The target is a DUF6881 domain-containing protein from Pseudomonadota. Its binding site combines hydrophobic and charged residues on the strands, loops rich in acidic side chains, and a short stretch of helix.

Target sequence: MRFLKVKWNHAHADEPHLIFQEVDGGSWETRKVELFKGGAVCGYASKAADVGDSILSDQPIPSIEAINASGEFDAEPITQEAFERVWVWAINAQGLQA

The starting binder is an antibody Fv: VH: QVQLVQSGAEVKKPGASVKVSCKASGYTFTNFAINWVRQATGQGLEWMGWMVPLSGSTGYAQKFQGRVTMTRNTSISTAYMELSSLRSEDTAVYYCARAVISWIIPRSPRKGVWGQGTTVTVSS VL: QSVLTQPPSVSAAPGQKVTISCSGSSSNIGSNGVYWYQQLPGTAPKLLIYSNRYRQSGIPDRFSGSKSGTSATLGITGLQTGDEADYYCGTFDDSGTRTFVFGGGTKLTVL

This is the structural model for those sequences.
């Protein structure tokens, strides 16, 4: 498992600004959290659930080097512990409606 | 409009190779994988592999491993599938199809668009 | 020989409802989002449903998808003669290195 924090450099108010990804050894996304600018949860997804129009990728996730090549994204590795904090926060923020 | 436009029909002899092109338009080519699927006359759909345009990485169905090569040219938004050592059983319509979900961008149009198909006939 | 099992054919009258089943295993339907495709005679397949239940843009809401365990279902209500087509399910299979698999297809006849 590897964990990514991806900043998407754009000016659209209705698009996520930060994407946090859990990626398996085959390069497939297994969990994701999408945040708006300012940190509000846009959505999250796992094998078991998809909330807020967030859906797991149906293609392999590129390397950090490939993601960063265009300048549109700023990807960096994060720890599992850092990812879990964002995940738990996101599912509690969205799950309050259920 | 998201579109995939494929190259024209091909007639090949056994043992030859074929290379089918798939030109993408109406979206950012490097954000979505391209799948290749074939269908023999009167048969179901058969998945051949995927190719990630951003990196060029691929995954092939075991049946085609060693005979298929999937590539791209990002400067012209075009994917390619080459099948070598052709046999009569390879006679089929070959389709390219875009992945529905971007690897990153949730608001890209979610469209599992298919090319129109390329008929490849392998005969003596 | 398909990894995913679909009935070969189904039929119903115009205006009625039909369902098309897709049976798989824990390594495919049980673990991965299910796709549904329509193929009209002589045409390329068209995506209807992705990730079990989401309709592609432009697909009317009389098409619906669902999944329970290792089985998926495409539902079609208000049948029209133009719905007469072959329907395929598909999903990722993780029994080894990840691949994509299709069902054998179901021919829908609208009588």
């Amino acid at each position: 498992m590897r964990f990514l924090k991806v900043k998407w450099n754009h000016a659209h108010a209705d698009e996520p600004h930060l994407i946090f990804q859990e990626v398996d050894g085959g390069s497939w996304e297994t969990r994701k959290v999408e945040l708006f600018k300012g940190g509000a949860v846009c959505g999250y997804a796992s094998k078991a659930a998809d909330v807020g129009d967030s859906i797991l990728s149906d293609q392999p996730i590129p390397s950090i080097e490939a993601i960063n090549a265009s300048g549109e994204f700023d990807a960096e590795p994060i720890t599992q512990e850092a990812f879990e904090r964002v995940w738990v926060w996101a599912i509690n923020a969205q799950g309050l409606q259920a | 409009q998201v579109q995939l436009v494929q190259s024209g029909a091909e007639v090949k002899k056994p043992g030859a190779s074929v290379k089918v092109s798939c030109k993408a338009s109406g979206y950012t080519f490097t954000n979505f994988a391209i799948n290749w699927v074939r269908q023999a006359t009167g048969q179901g759909l058969e998945w051949m592999g995927w190719m990630v345009p951003l990196s060029g990485s691929t995954g092939y169905a075991q049946k085609f491993q060693g005979r298929v090569t999937m590539t791209r040219n990002t400067s012209i938004s075009t994917a390619y599938m080459e099948l070598s050592s052709l046999r009569s059983e390879d006679t089929a319509v070959y389709y390219c199809a875009r992945a529905v979900i971007s690897w990153i961008i949730p608001r890209s149009p979610r469209k599992g668009v298919w090319g129109q198909g390329t008929t490849v006939t392998v005969s003596s | 020989q398909s990894v995913l099992t679909q009935p070969p054919s189904v039929s119903a009258a115009p205006g009625q409802k039909v369902t098309i089943s897709c049976s798989g295993s824990s390594s495919n339907i049980g673990s991965n989002g299910v796709y549904w495709y329509q193929q009209l005679p002589g045409t390329a397949p068209k995506l209807l449903i992705y990730s079990n239940r989401y309709r592609q843009s432009g697909i009317p809401d009389r098409f619906s998808g669902s999944k329970s365990g290792t089985s998926a279902t495409l539902g079609i209500t208000g049948l029209q003669t133009g719905d007469e087509a072959d329907y395929y399910c598909g999903t990722f299979d993780d029994s080894g290195t990840r691949t994509f698999v299709f069902g054998g297809g179901t021919k829908l006849t609208v009588l």

Every structure and effect on binding here comes from structure prediction, so each is a plausible guess rather than a measurement. Numbering is sequential along each chain. Binder residues are marked VH or VL, and unmarked residues belong to the target. Each variant is built on and compared with the incumbent, the best design so far.

VH A33E, in CDR-H1, ranks worse than the starting design. Alanine rests against Gln59 and hydrogen-bonds to it through the backbone. Glutamate keeps the contact but loses the bond, perhaps because its longer side chain prevents a close approach.

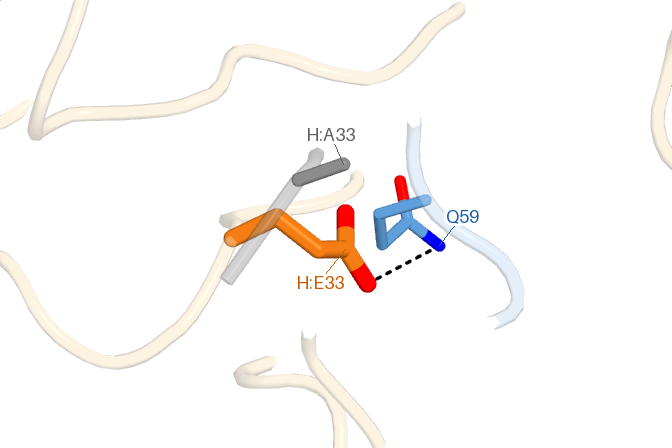
VH A33E beside Gln59, with the old side chain gray, the new one orange and target residues blue. Each close-up shows one of several predicted models, with close polar atoms joined by dashes; only those that persist from model to model count as bonds in the text.

VH R107Y, in CDR-H3, leaves predicted binding essentially unchanged. Both side chains lie against Glu15, so the positive charge seems to add little in this setting. Arginine stays.

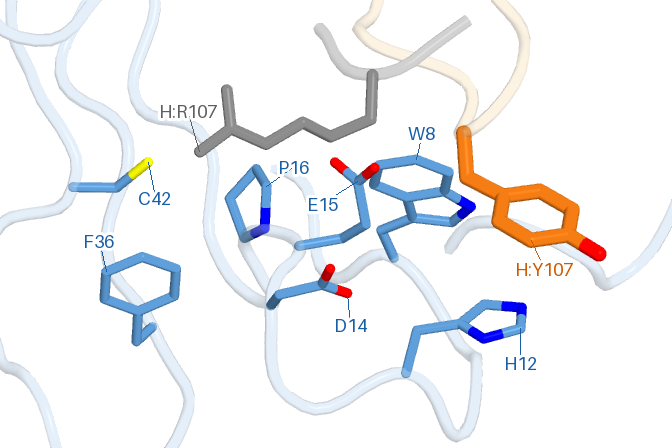
VH R107Y among target residues including Asp14, Glu15, Pro16 and Phe36.

VL R98V, in CDR-L3, ranks level with the incumbent and is not kept. Valine meets Trp28 as arginine does, and some CDR-H3 contacts disappear at no evident cost.

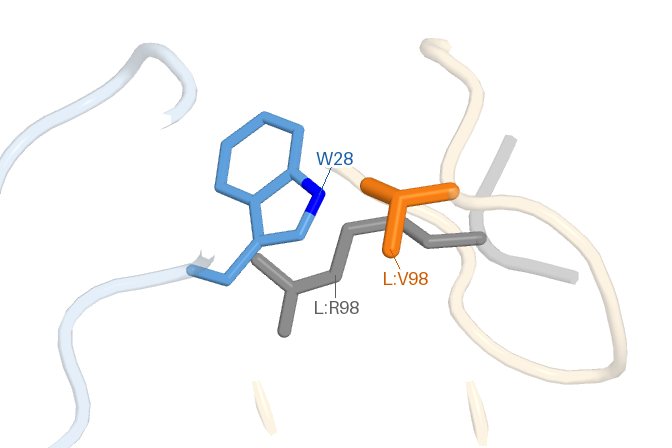
VL R98V beside Trp28.

VH F32S, in CDR-H1, comes out ahead in the prediction and is carried forward. Either residue only grazes Gln59, so the contacts do not explain the gain.

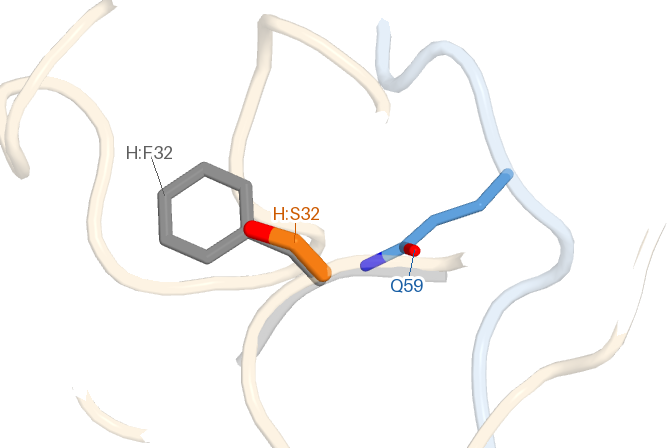
VH F32S near Gln59.

VH R110I, in CDR-H3, is predicted to weaken binding. Arginine hydrogen-bonds to the backbone of Asp53 and leans on Ile55. Isoleucine, shorter and without a side-chain donor, makes no lasting contact, and new contacts elsewhere in the loop apparently fail to compensate.

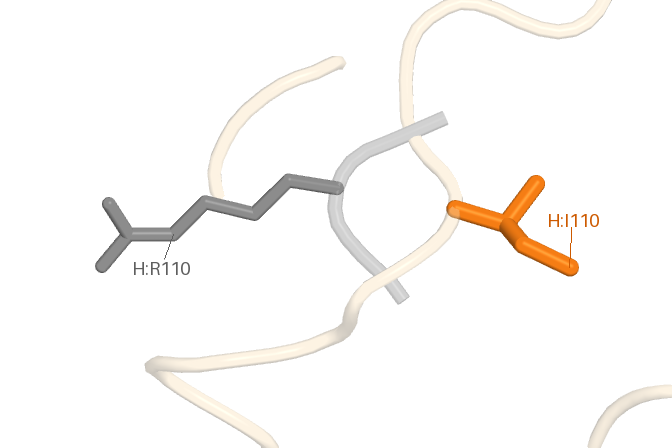
VH R110I, with the old binder overlaid on the new pose and no target residue near enough to draw.

VH I105S/P106S, in CDR-H3, is favored by the calculation and becomes the incumbent. Previously, VH Ile105 touches Trp8 and Phe73, and VH Pro106 touches Trp8, Pro16 and Glu34. Now VH Ser105 sits against Trp8 and Pro16 and hydrogen-bonds to Glu15, while VH Ser106 bonds to Lys32, Glu34 and the backbone of Ile55. Its own backbone also bonds to Glu34, which proline, lacking an amide hydrogen, cannot do as a donor. Small hydroxyl groups plausibly suit this charged patch, although neither edit can be credited alone.

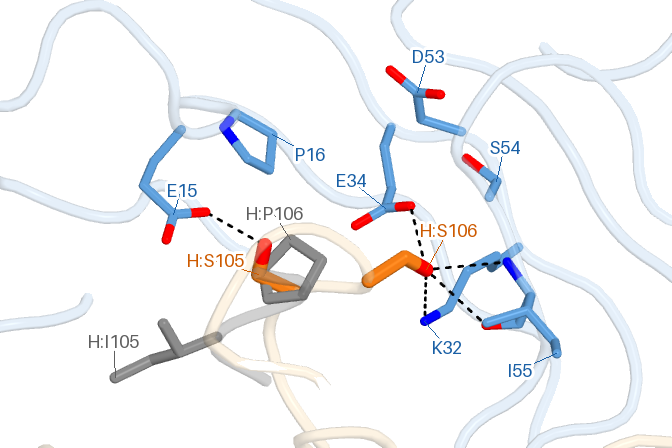
VH I105S/P106S among target residues including Glu15, Lys32, Glu34 and Ile55.

VH W103L/VL R98D, spanning CDR-H3 and CDR-L3, comes out behind in the prediction. Leucine retains tryptophan's contacts with Gln59 and Pro62 but loses Ile67, Phe73 and the backbone hydrogen bond to Gln21. Aspartate removes a positive charge near Lys47, yet also gives up contact with Trp28. Either edit could be responsible.

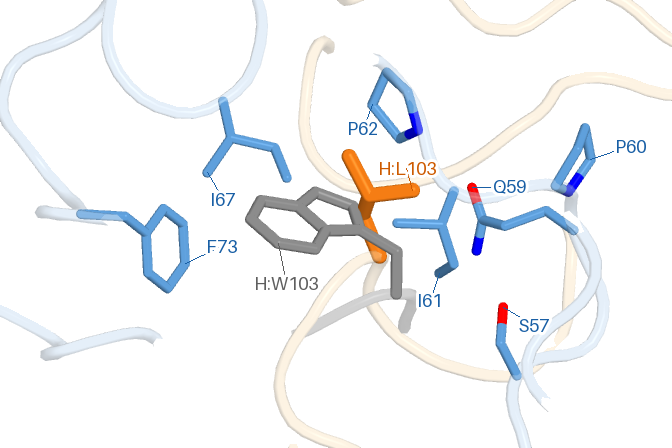
The VH W103L edit, with Gln59, Pro62, Ile67 and Phe73 among the surrounding residues.

VH W103Y leaves the ranking about where it is, and tryptophan stays. Tyrosine loses Phe73 but preserves the Gln21 bond and the contacts with Gln59, Pro62 and Ile67, suggesting that another aromatic ring can serve in this background.

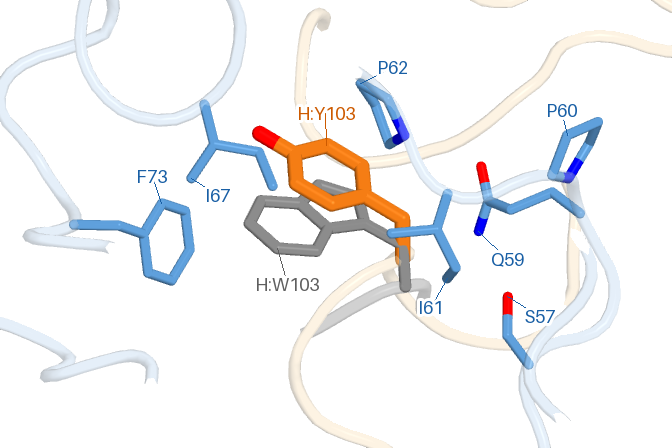
VH W103Y with nearby residues including Gln59, Pro62, Ile67 and Phe73.

With VH S55D, in CDR-H2, predicted binding is about the same. Serine only brushes Ala66, whereas aspartate meets Pro62 and hydrogen-bonds to the backbone of Ser63. The cost of stripping water from a carboxylate may cancel that gain, and the edit is not adopted.

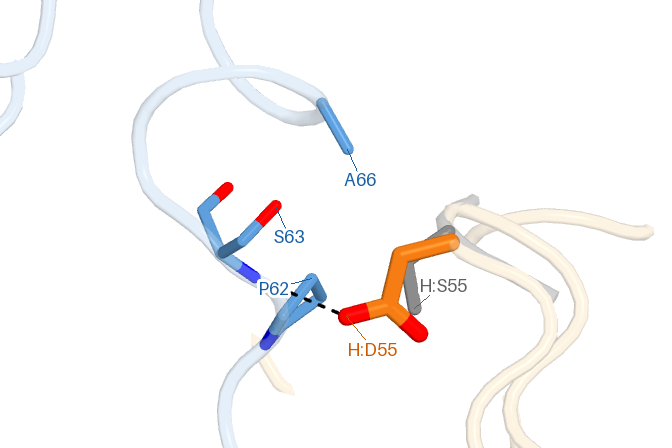
VH S55D near Pro62, Ser63 and Ala66.

VH S102L, in CDR-H3, ranks far worse. Serine has only glancing contact with Lys32, Ser57 and Gln59, as leucine does with Trp8, Ser57 and Gln59, so direct contacts explain little. Neighboring interactions shift, however, and VH Ser105 loses its bond to Glu15. The loop may need a small residue here to hold its shape.

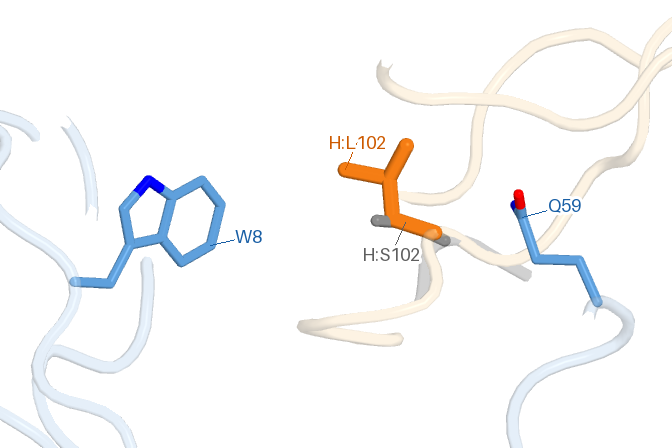
VH S102L with Trp8 and Gln59.

The framework edit VL Y50D reduces predicted binding. Tyrosine lies against Ile55, while aspartate makes no stable contact, and VH Arg110 also loses its bond to Asp53. A short, negative side chain is probably a poor partner for a hydrophobic residue in an acidic loop.

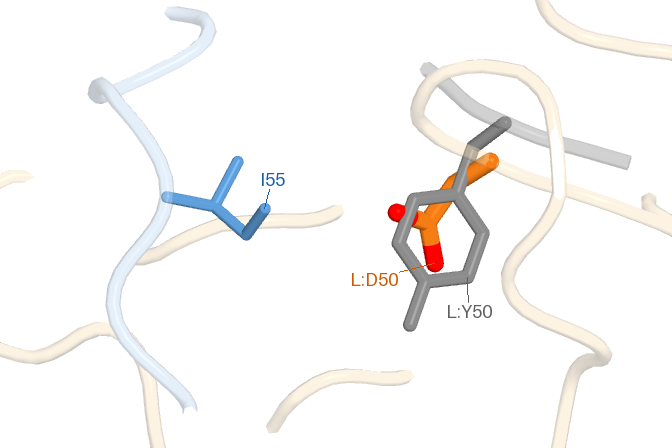
VL Y50D beside Ile55.

VH S32F, which restores the original phenylalanine, improves predicted binding and gives the new incumbent. Contact with Gln59 remains marginal. Elsewhere, VH Val52 gains Pro62 while VL Arg53 loses its salt bridge to Asp50, which offers no clear explanation. The opposite edit was favored before the CDR-H3 serines arrived, so the preference may depend on context or reflect uncertainty in the calculation.

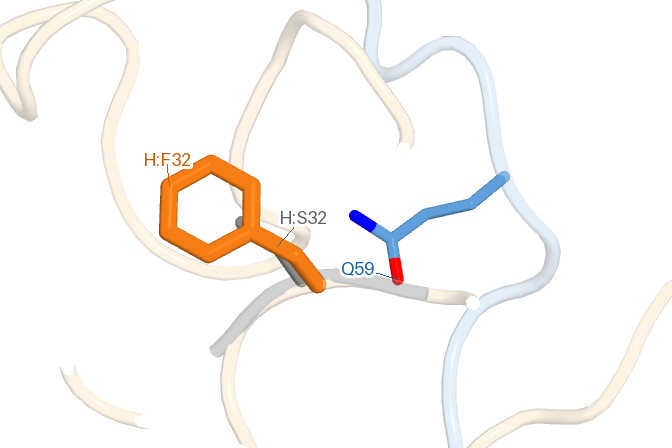
VH S32F near Gln59.

VH S105H is strongly disfavored by the calculation. Histidine keeps serine's contacts with Trp8, Pro16 and Glu15 and adds a hydrogen bond to Glu34. However, VH Asn31 loses its backbone bond to Gln59, VH Ala99 leaves Gln59, and VH Val52 leaves Pro62. The larger ring may gain local contacts by unseating other parts of the interface.

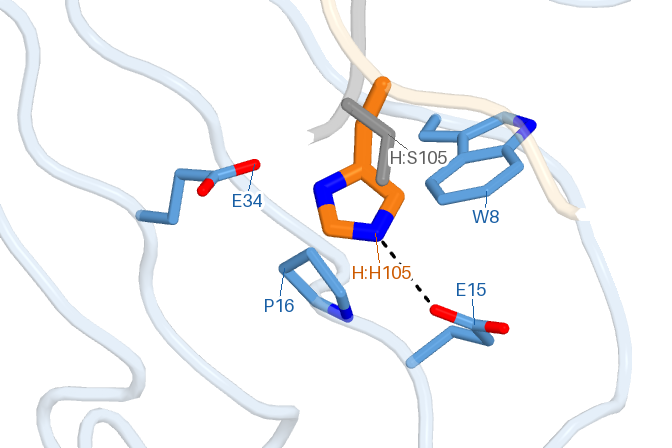
VH S105H among Trp8, Glu15, Pro16 and Glu34.

VH W103Y, now tried with VH Phe32 restored, ranks worse. Tyrosine keeps the Gln21 bond and most of tryptophan's partners but misses Ile61, which tryptophan reaches in this incumbent. That contact, together with losses in CDR-H2, may explain why an edit that was neutral earlier now carries a cost.

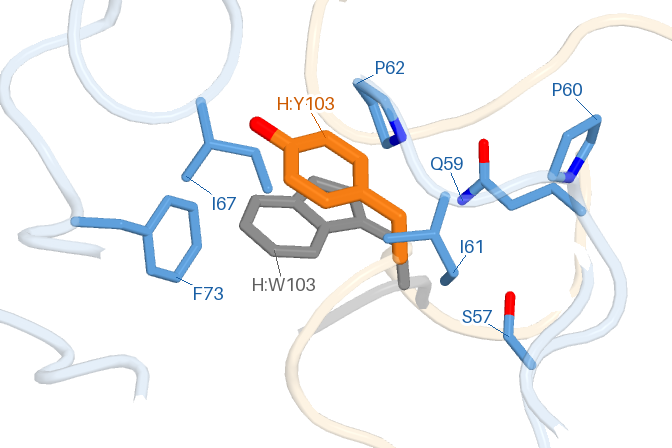
VH W103Y with nearby residues including Ile61, Pro62, Ile67 and Phe73.

VH W103T/VL S51F falls far behind in the prediction. Threonine gives up Ile61, Ile67, Phe73 and the Gln21 bond. In CDR-L2, phenylalanine settles against Asp50 and Ile55, which serine scarcely reaches. Losing the large VH ring is a likely cause, consistent with the leucine variant, but the two edits are not tested separately.

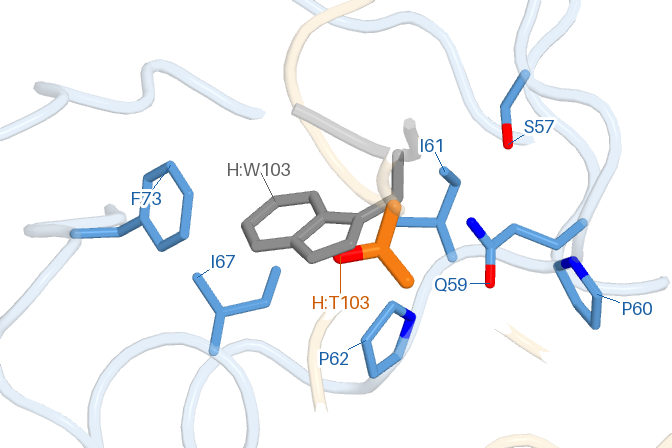
The VH W103T edit, with Gln59, Ile61, Pro62 and Phe73 among the surrounding residues.

VH I101F, in CDR-H3, is predicted to weaken binding. Phenylalanine retains the contacts with Ile55 and Asp58 and the backbone bonds to Asp58 and Gln59, but loses Ser57. Bonds from VH Asn31 to Gln59 and VH Ser106 to Lys32 also disappear, suggesting that the ring fits less neatly than isoleucine.

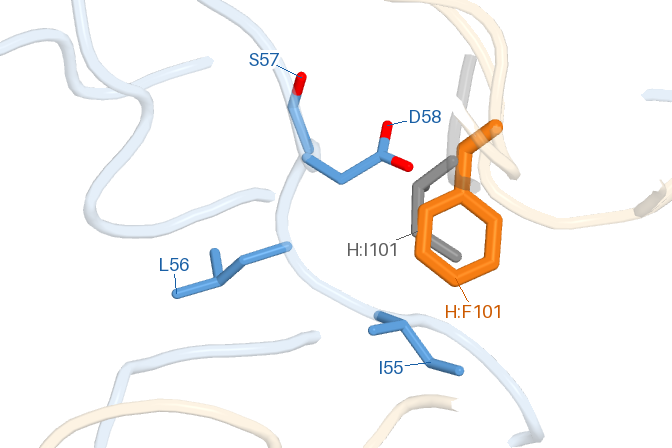
VH I101F alongside Ile55, Leu56, Ser57 and Asp58.

The best design overall is the starting Fv with VH I105S/P106S, since the edits at VH position 32 cancel. It ranks far better than the start, and its interface is predicted with confidence.

Final sequence: VH: QVQLVQSGAEVKKPGASVKVSCKASGYTFTNFAINWVRQATGQGLEWMGWMVPLSGSTGYAQKFQGRVTMTRNTSISTAYMELSSLRSEDTAVYYCARAVISWISSRSPRKGVWGQGTTVTVSS VL: QSVLTQPPSVSAAPGQKVTISCSGSSSNIGSNGVYWYQQLPGTAPKLLIYSNRYRQSGIPDRFSGSKSGTSATLGITGLQTGDEADYYCGTFDDSGTRTFVFGGGTKLTVL

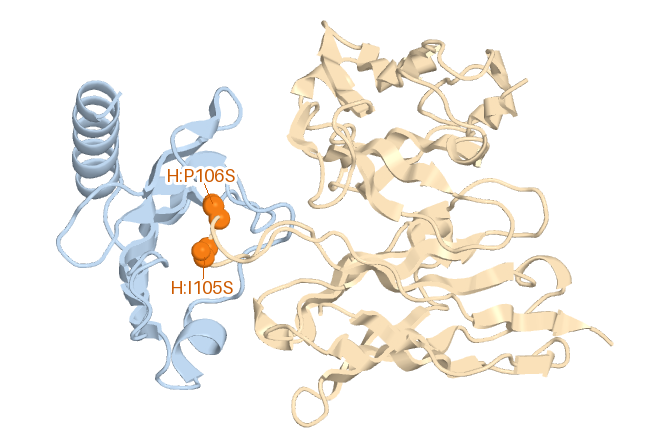
The final complex, with the target pale blue, the binder pale orange and side chains that differ from the start as orange spheres.

The predictions favor a binder whose CDR-H3 matches both the hydrophobic and the charged parts of this site. VH position 103 does best with a large aromatic residue, most reliably tryptophan, against Ile61, Pro62, Ile67 and Phe73. Serines at VH positions 105 and 106 together supply hydrogen bonds to Glu15, Lys32 and Glu34. Around Ile55, the preferred residues are the branched VH Ile101, the long hydrogen-bond donor VH Arg110 and the aromatic VL Tyr50, while small VH Ala33 suits Gln59. VH Trp50, VH Ile104, VL Tyr35 and VL Phe92 also contribute to the modelled interface, though no variant tests them.

The calculation disfavors extra bulk at VH positions 101, 102 and 105, acidic residues at VH position 33 and VL position 50, and isoleucine in place of VH Arg110. Variants without an aromatic ring at VH position 103 also fare poorly, although each carries a second edit. Added local contacts alone do not ensure better predicted binding, especially when contacts with Gln59 and Pro62 are lost elsewhere.